Client: My target is a response regulator from Pedobacter, possibly just one domain of it: MKKNIYVVEDNDDIRELVHYLLESEGYEVEAFANVSDFEQKFELIKPDALVLDIMLPDGNGMDLCNKIKANASTENMPILLMSANTNALYINKKSTANDFISKPFDIDEFVQKVAKILA

My starting binder is an antibody Fv: VH: EVQLQQSGAELVKPGASVKLSCTASGFGVELFHFHWVKQRPEKGLEWIGRIALLIGRTKYDPKFQDKATITADTSSNTAYLQLSSLTSEDTAVYYCAGSLFGTIEYWGQGTTLTVSS VL: DIQMTQSPASLSASVGETVTITCRASGNVGFSVAWYQQKQGKSPQLLVYNADFLADGVPSRFSGSGSGTQYSLKINSLQPEDFGSYYCQHSLYSIRTFGGGTKLEIK

Modelled complex:
């Protein structure tokens, strides 16, 4: 059975790459450039996991992650945060996400972290 | 290490077409976006367009959409720039460049194109 | 499409001085700005990515800053090897533009 992943990433080239990498691993993928479009779909249909960029044009992915984890119906949603620049320790301390990755990232590490949060 | 190697200098007549090439080597280059950049002596860098190597999708600056055609051969990690209906305005150095995470990080050595009657 | 307005177009400075080059984007590019150095007769080289990260091997006298539509490259204590041309470029959207460039010349 195919797992469904939503991706929220505002950079066109990074969003295309992440979409391709996850599809190549056999996931069904839906990618969004902003929080508004993501939330409209998420309200209707929940994925098996989320990959969220922290810096988004209409919101903060860390705040979005914390909001989703605080809601009892979605508290177990696996979430991987992506950041363009990071102190990984700071993000892990401030975030309720299942895991985190810094951009630019190792492609194999990215795929492994996504698989891990879905396990 | 990633390297981008471009084809040699070209001297062509007005009205002709030319096809420039750029071959990438190194880890991860099969996922690169290849960009083409024009530089005339009196002007700065002008982005022409790019191709996502493995996916085959292209994007162009509207200024170049009727002048340039970008293609790729995934089996050889090679991108191509074809320029048509050449004029003296096409005389420039043409760079290929590579990006993986949005940022162009790798540059070829440049190919000089001279369009002269 | 996003336009990058770079200033100044040319700049003369002495070794040891500090200079700042700016780029204004015509729309929000969300930190996705890079700075390139091009020495005479050479290919461009990446200096700064994502507005304020230095590329590998770039001296700490270079720094980038900015957000939204306003970005700057600062060069502290200029060295002889810093003279050349500098370009900004945004990378948020698939269609890219470079700034018009800044030629940095020794005074």
């Amino acid at each position: 059975m195919k797992k469904n992943i939503y991706v929220v990433e505002d950079n066109d080239d990074i969003r295309e790459l992440v979409h391709y990498l996850l599809e190549s691993e056999g996931y069904e993928v839906e990618a969004f450039a902003n929080v508004s479009d993501f939330e409209q779909k998420f309200e209707l249909i929940k994925p098996d996991a989320l990959v969220l960029d922290i810096m988004l044009p209409d919101g903060n992915g860390m705040d979005l992650c914390n909001k989703i984890k605080a809601n009892a119906s979605t508290e177990n949603m696996p979430i991987l945060l992506m950041s363009a620049n990071t102190n990984a320790l700071y993000i892990n301390k401030k975030s309720t996400a299942n895991d985190f990755i810094s951009k630019p990232f190792d492609i194999d590490e990215f795929v492994q972290k996504v698989a891990k949060i879905l396990a | 290490e990633v390297q981008l190697q471009q084809s040699g200098a070209e001297l062509v007549k007005p009205g002709a077409s030319v096809k420039l090439s750029c071959t990438a080597s190194g880890f991860g280059v099969e996922l690169f976006h290849f960009h083409w950049v024009k530089q005339r002596p009196e002007k700065g860098l002008e982005w022409i367009g790019r191709i996502a190597l493995l996916i085959g999708r292209t994007k162009y600056d509207p200024k170049f959409q009727d002048k340039a055609t970008i293609t790729a051969d995934t089996s050889s990690n090679t991108a191509y720039l074809q320029l048509s209906s050449l004029t003296s305005e096409d005389t420039a150095v043409y760079y290929c460049a590579g990006s993986l995470f949005g940022t162009i990080e790798y540059w070829g050595q440049g190919t000089t194109l001279t369009v002269s009657s | 499409d996003i336009q990058m307005t770079q200033s100044p177009a040319s700049l003369s400075a002495s070794v040891g001085e500090t200079v700042t080059i700016t780029c204004r984007a015509s729309g929000n590019v969300g930190f996705s700005v890079a700075w390139y150095q091009q020495k005479q007769g050479k290919s461009p080289q990446l200096l700064v990515y994502n507005a304020d990260f230095l590329a590998d091997g770039v001296p700490s006298r270079f720094s980038g800053s900015g957000s939204g539509t306003q970005y700057s490259l600062k060069i502290n204590s200029l060295q002889p090897e810093d003279f050349g041309s500098y370009y900004c470029q945004h990378s948020l959207y698939s269609i890219r533009t470079f700034g018009g460039g800044t030629k940095l010349e020794i005074k």

What is the site like?

Consultant: It has an acidic stretch from Asp10 to Glu16, beside a largely hydrophobic surface including Leu17, Tyr20, Pro104, Phe105 and Ile107. Antibody residues carry VH or VL and are numbered sequentially along each chain; the rest are the target's. All structures and binding effects here are predicted, not measured.

Client: The first trial is VH L31F+R50Y+F101W. VH Leu31 contacts Leu17 and Ile107, VH Arg50 forms salt bridges with Asp13 and Glu16, and VH Phe101 rests against Leu17, Pro104 and Phe105. Does this make binding less effective?

Consultant: Yes, far less in the prediction, and no reliable pose emerges. Lost charge pairing or crowding by larger rings could be responsible.

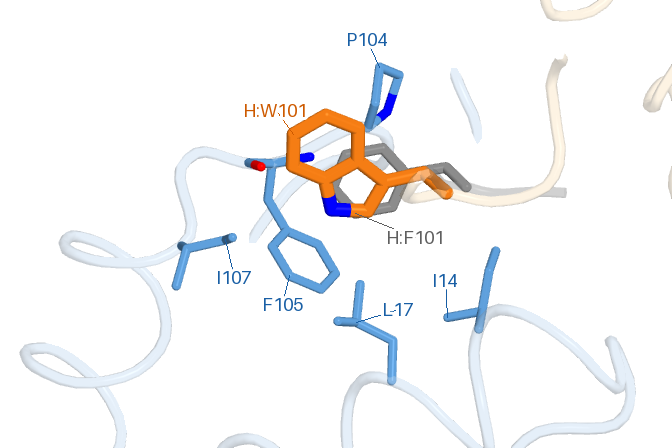
VH F101W near target Leu17, Pro104 and Phe105, with the old side chain gray, the new one orange and target residues blue. Only one of the repeated predictions is pictured each time, with dashes for its possible hydrogen bonds; the text follows the consensus of the predictions, so the two can differ.

Client: VL Ile95 has no steady target contact. What is the net effect of VL I95P?

Consultant: A large predicted loss, with the binder's position uncertain. Proline restricts the backbone and may distort CDR-L3, where neighboring residues engage Asp12 and Asp13.

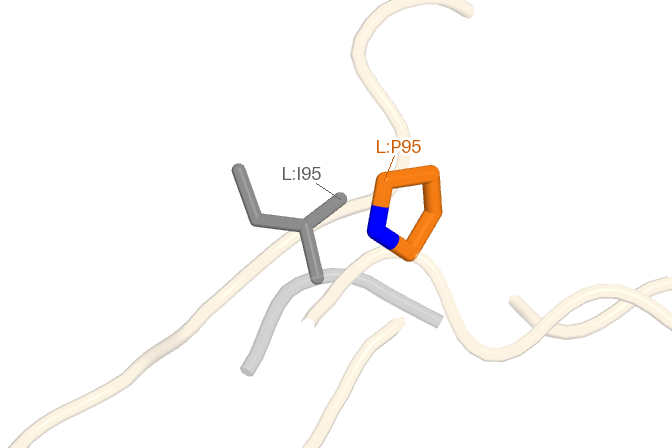
VL I95P, with no target residue close enough to draw.

Client: VH Ile55 lies against Glu16 and Tyr20, while VL Asn50 grazes Ala84 and VL Phe53 rests on it. Any benefit from VH I55E + VL N50I+F53L?

Consultant: None. It's a major predicted liability, without a dependable pose. A carboxylate beside Glu16 could be repelled, though the VL substitutions may contribute.

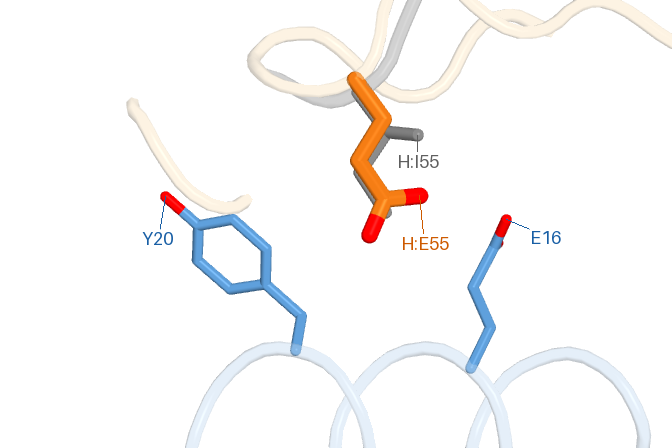
VH I55E laid onto the earlier pose, near target Glu16 and Tyr20.

Client: VL Leu92 contacts Asp10 and Asn11 and makes a backbone hydrogen bond with Asp12. VL Ser94 also hydrogen-bonds to Asp12, and VL Arg96 pairs with Asp13. How would you classify binding with VL L92A+S94A+R96W?

Consultant: Sharply decreased in the model, which cannot place the binder confidently. Removing packing, a hydroxyl and a positive charge together probably leaves the acidic stretch poorly matched.

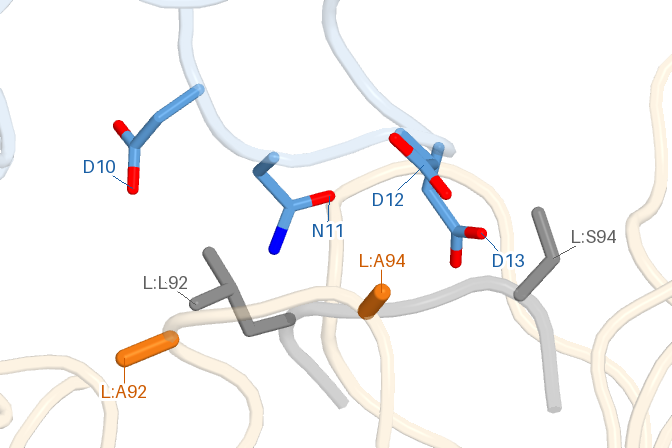
VL L92A+S94A beside target Asp10, Asn11, Asp12 and Asp13.

Client: VH Leu53 has no steady contact, unlike VH Ile55 on Glu16 and Tyr20. What is the expected outcome of VH L53H+I55P?

Consultant: Probably diminished binding, and the pose is doubtful. Proline may sacrifice that packing or bend CDR-H2, but the histidine's share is unknown.

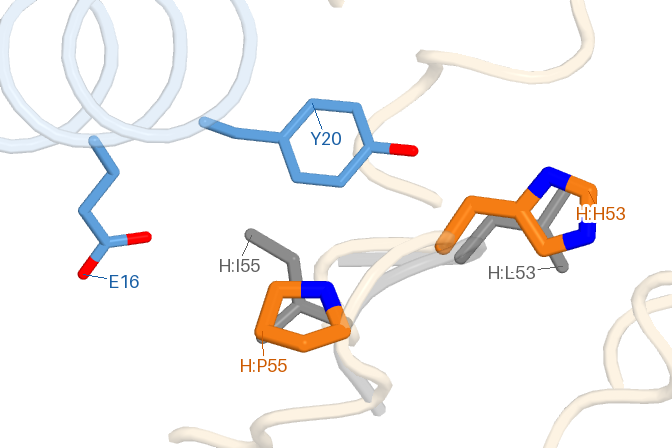
VH L53H+I55P near target Glu16 and Tyr20.

Client: VH Gly102 brushes Asn11 and Ile14, and VL Ser94 bonds to Asp12. Does VH G102L + VL S94N weaken binding?

Consultant: Yes, greatly, by prediction, with no trustworthy pose. Both add bulk close to the target, where room may be scarce.

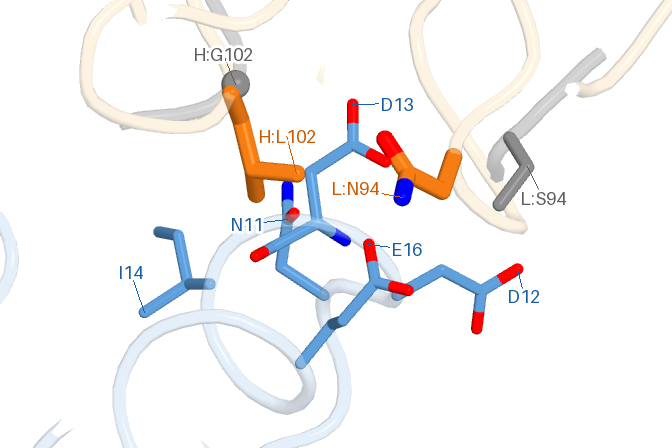
VH G102L + VL S94N laid onto the earlier pose, near target Asn11, Asp12, Asp13 and Ile14.

Client: VH His33 only skims Asp13 and Glu16. What is the net effect of VH H33F?

Consultant: A predicted gain, making this the best design so far. VH Phe33 settles against Asp13, so the slightly larger ring probably fills the space better, even beside an acidic residue.

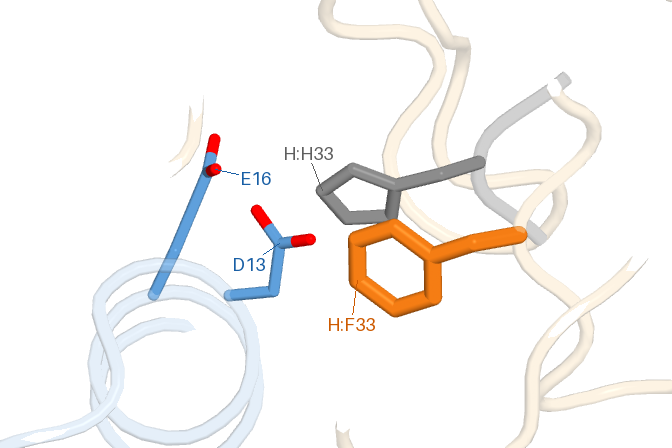
VH H33F beside target Asp13 and Glu16.

Client: In that design, VL Ser94 bonds to Asp12 through the backbone and VL Arg96 pairs with Asp13. Any benefit from VL S94L+R96N?

Consultant: No, a severe predicted liability, and the docking is unresolved. Asparagine cannot supply the salt bridge, and leucine may crowd the loop.

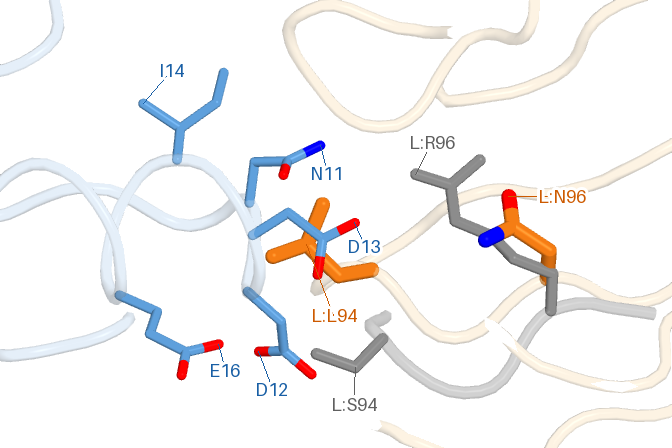
VL S94L+R96N laid onto the earlier pose, near target Asp12 and Asp13.

Client: VH Leu54 leans on Tyr20, while VL Leu92 touches Asp10 and bonds to the Asp12 backbone. How would you classify binding with VH L54T + VL L92W?

Consultant: Predicted to be greatly decreased, without a credible pose. Threonine may cover Tyr20 poorly, or tryptophan may be too big.

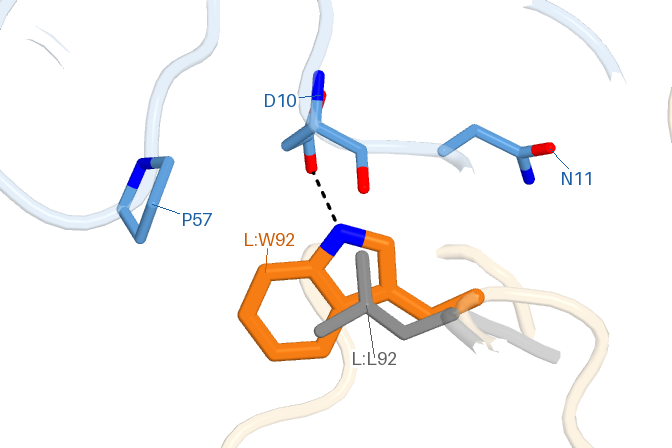
VL L92W near target Asp10, Asn11 and Pro57.

Client: VL Ser32 makes no lasting contact. What do you expect from VL S32N?

Consultant: Probably unchanged binding, so it isn't kept. VL Asn32 does hydrogen-bond to Asp10 and Asn11, but those bonds may only repay the cost of displacing water.

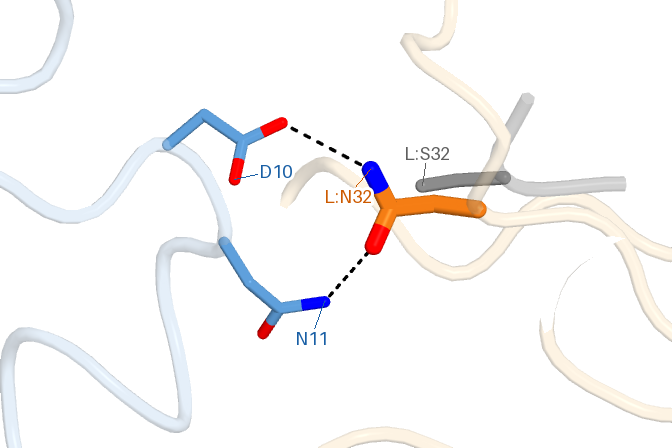
VL S32N beside target Asp10 and Asn11.

Client: VH Leu31 now rests on Ile107, and VH Glu105 has no steady partner. Does VH L31A+E105R make binding less effective?

Consultant: No, more effective in the prediction, and both carry forward. VH Ala31 just grazes Leu17 and Ile107, and VH Arg105 finds no regular partner, so contacts don't explain it. The charge reversal might suit this acidic target.

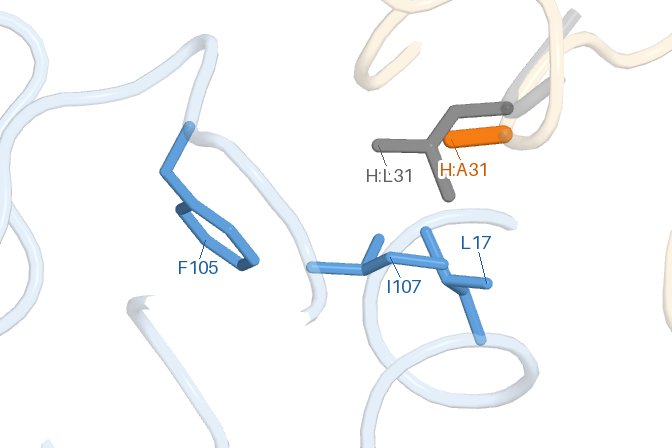
VH L31A near target Leu17, Phe105 and Ile107.

Client: VH Ala31 grazes Leu17 and Ile107, and VH Phe101 nestles among Ile14, Leu17, Lys103, Pro104 and Phe105. VL Ser94 bonds to Asp12 and Asp13. What is the net effect of VH A31F+F101D + VL S94R?

Consultant: A large predicted loss. VH Phe31 reaches Ile107, but VH Asp101 retains only Pro104. VL Arg94 touches Asp12 and keeps the backbone bond, while losing Asp13. Replacing a ring with a charge on the hydrophobic patch is the likeliest cause, though it isn't isolated.

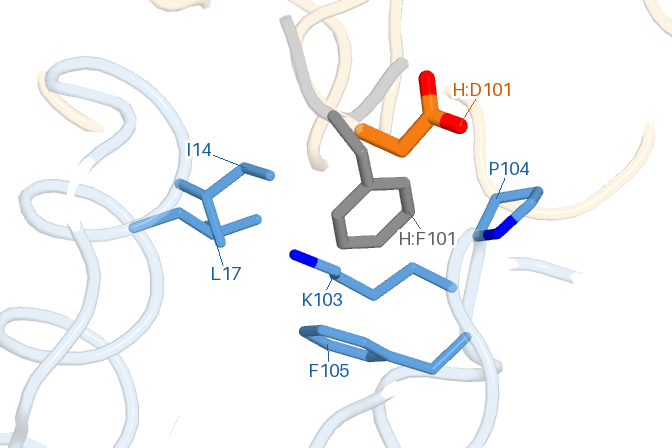
VH F101D among target Ile14, Leu17, Lys103, Pro104 and Phe105.

Client: VH Arg57 now lies against Glu16, VL Ser32 has no steady contact, and VL Ser91 makes a backbone hydrogen bond to Asn11. Any benefit from VH R57T + VL S32N+S91Y?

Consultant: Yes, a predicted benefit, and all are kept. VH Thr57 hydrogen-bonds to Glu16, VL Asn32 bonds to Asp10 and Asn11, and VL Tyr91 preserves the backbone bond. Since VL S32N alone was neutral earlier, the gain probably needs at least one of its companions.

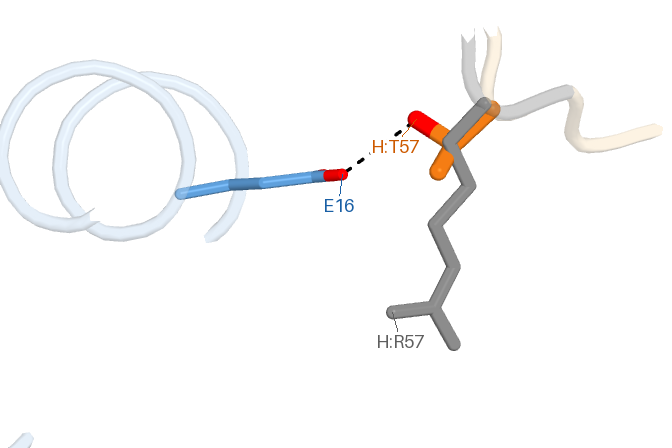
VH R57T beside target Glu16.

Client: Neither VH Gly28 nor VL Asp52 touches the target steadily. How would you classify binding with VH G28L + VL D52G?

Consultant: About unchanged in the model, so neither is adopted. The new residues don't engage the target either. Elsewhere, VH Phe33 loses a contact with Leu17 and VH Arg105 one with Pro104, apparently at little cost.

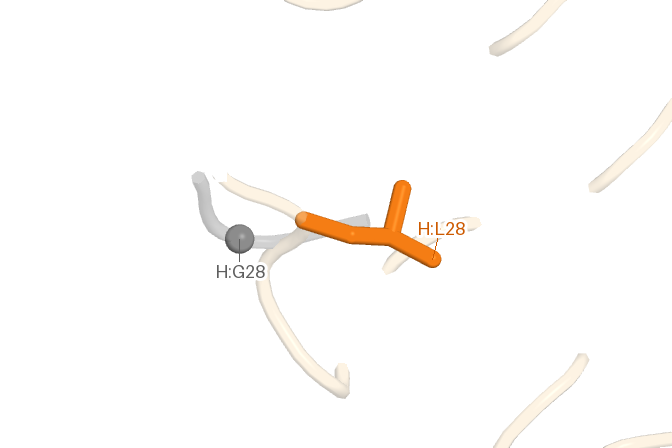
VH G28L with the old binder laid onto the new pose and no target residue close enough to draw.

Client: VH Gly28 and VH Phe32 lack steady contacts, and VH Glu30 brushes Ile107. What is the expected outcome of VH G28L+E30R+F32L?

Consultant: Probably improved binding, giving a new best design so far. VH Leu28 covers Pro104, Phe105 and Asp106, while VH Arg30 lies along Ile107 and forms a salt bridge with Asp108. VH Leu32 has no steady contact, but VH Ile55 gains Leu17 and VH Leu100 gains Pro104. VH Leu28 found no partner in the previous trial, so its new neighbors may reposition CDR-H1.

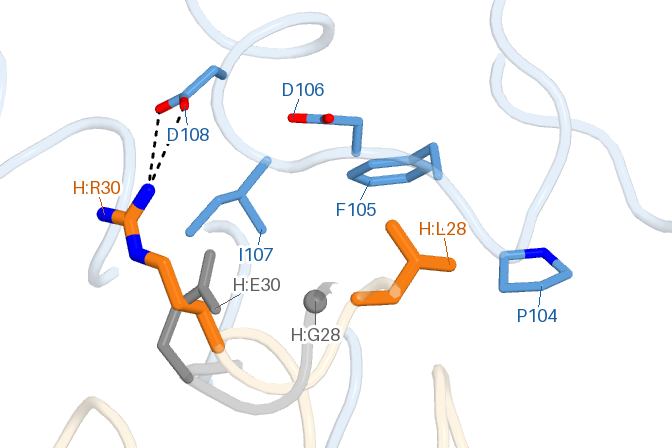
VH G28L+E30R beside target Pro104, Phe105, Asp106, Ile107 and Asp108.

Client: VL Ser94 bonds to Asp12 through the backbone and also to Asp13. Does VL S94A weaken binding?

Consultant: No, it's predicted to be about equally effective, and serine stays. Alanine loses the Asp13 bond but keeps the backbone one, so the hydroxyl seems dispensable. That points to VL L92A or R96W in the earlier triple substitution, although the background differs.

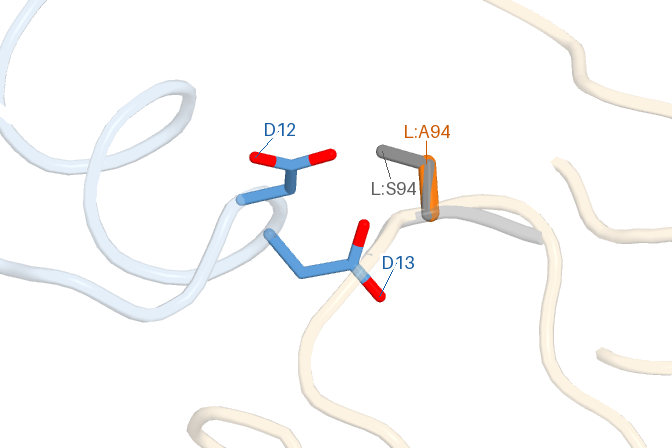
VL S94A beside target Asp12 and Asp13.

Client: Which design is best overall?

Consultant: The one with VH G28L+E30R+L31A+F32L+H33F+R57T+E105R and VL S32N+S91Y. It has a confidently modelled interface and is predicted to bind far better than the start.

Its sequence is: VH: EVQLQQSGAELVKPGASVKLSCTASGFLVRALFFHWVKQRPEKGLEWIGRIALLIGTTKYDPKFQDKATITADTSSNTAYLQLSSLTSEDTAVYYCAGSLFGTIRYWGQGTTLTVSS VL: DIQMTQSPASLSASVGETVTITCRASGNVGFNVAWYQQKQGKSPQLLVYNADFLADGVPSRFSGSGSGTQYSLKINSLQPEDFGSYYCQHYLYSIRTFGGGTKLEIK

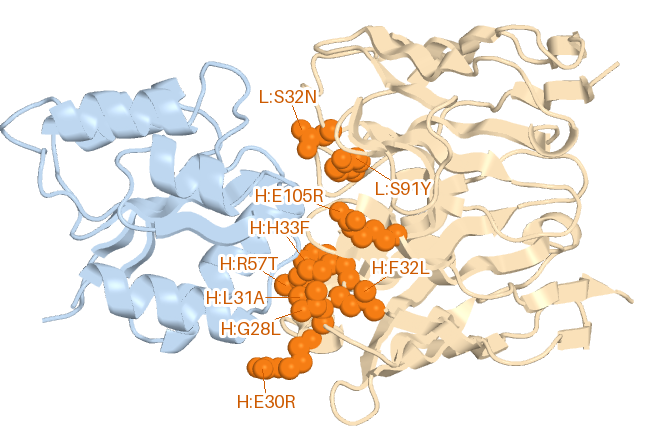
The final complex, with the target pale blue, the binder pale orange and side chains that differ from the start as orange spheres.

Client: What does this target want from a binder?

Consultant: The predictions favor nonpolar side chains on the hydrophobic surface: VH Phe101 among Ile14, Leu17 and Phe105, VH Leu28 over Pro104, VH Leu54 and VH Ile55 against Tyr20, and VH Phe33 by Asp13 and Leu17.

For the acidic residues, they favor arginine at VH 50 for Asp13 and Glu16, at VL 96 for Asp13, and at VH 30 for Asp108. VH Thr57 and VL Asn32 supply hydrogen bonds, as does the CDR-L3 backbone at Asn11 and Asp12. Extra hydrogen bonds alone don't guarantee a predicted gain.

They argue against proline at VL 95. Less certainly, since these came in combinations, they discourage removing the VH 50 or VL 96 arginines, acidic residues at VH 55 or 101, proline at VH 55, and added bulk at VH 31, VH 102, VL 92 or VL 94.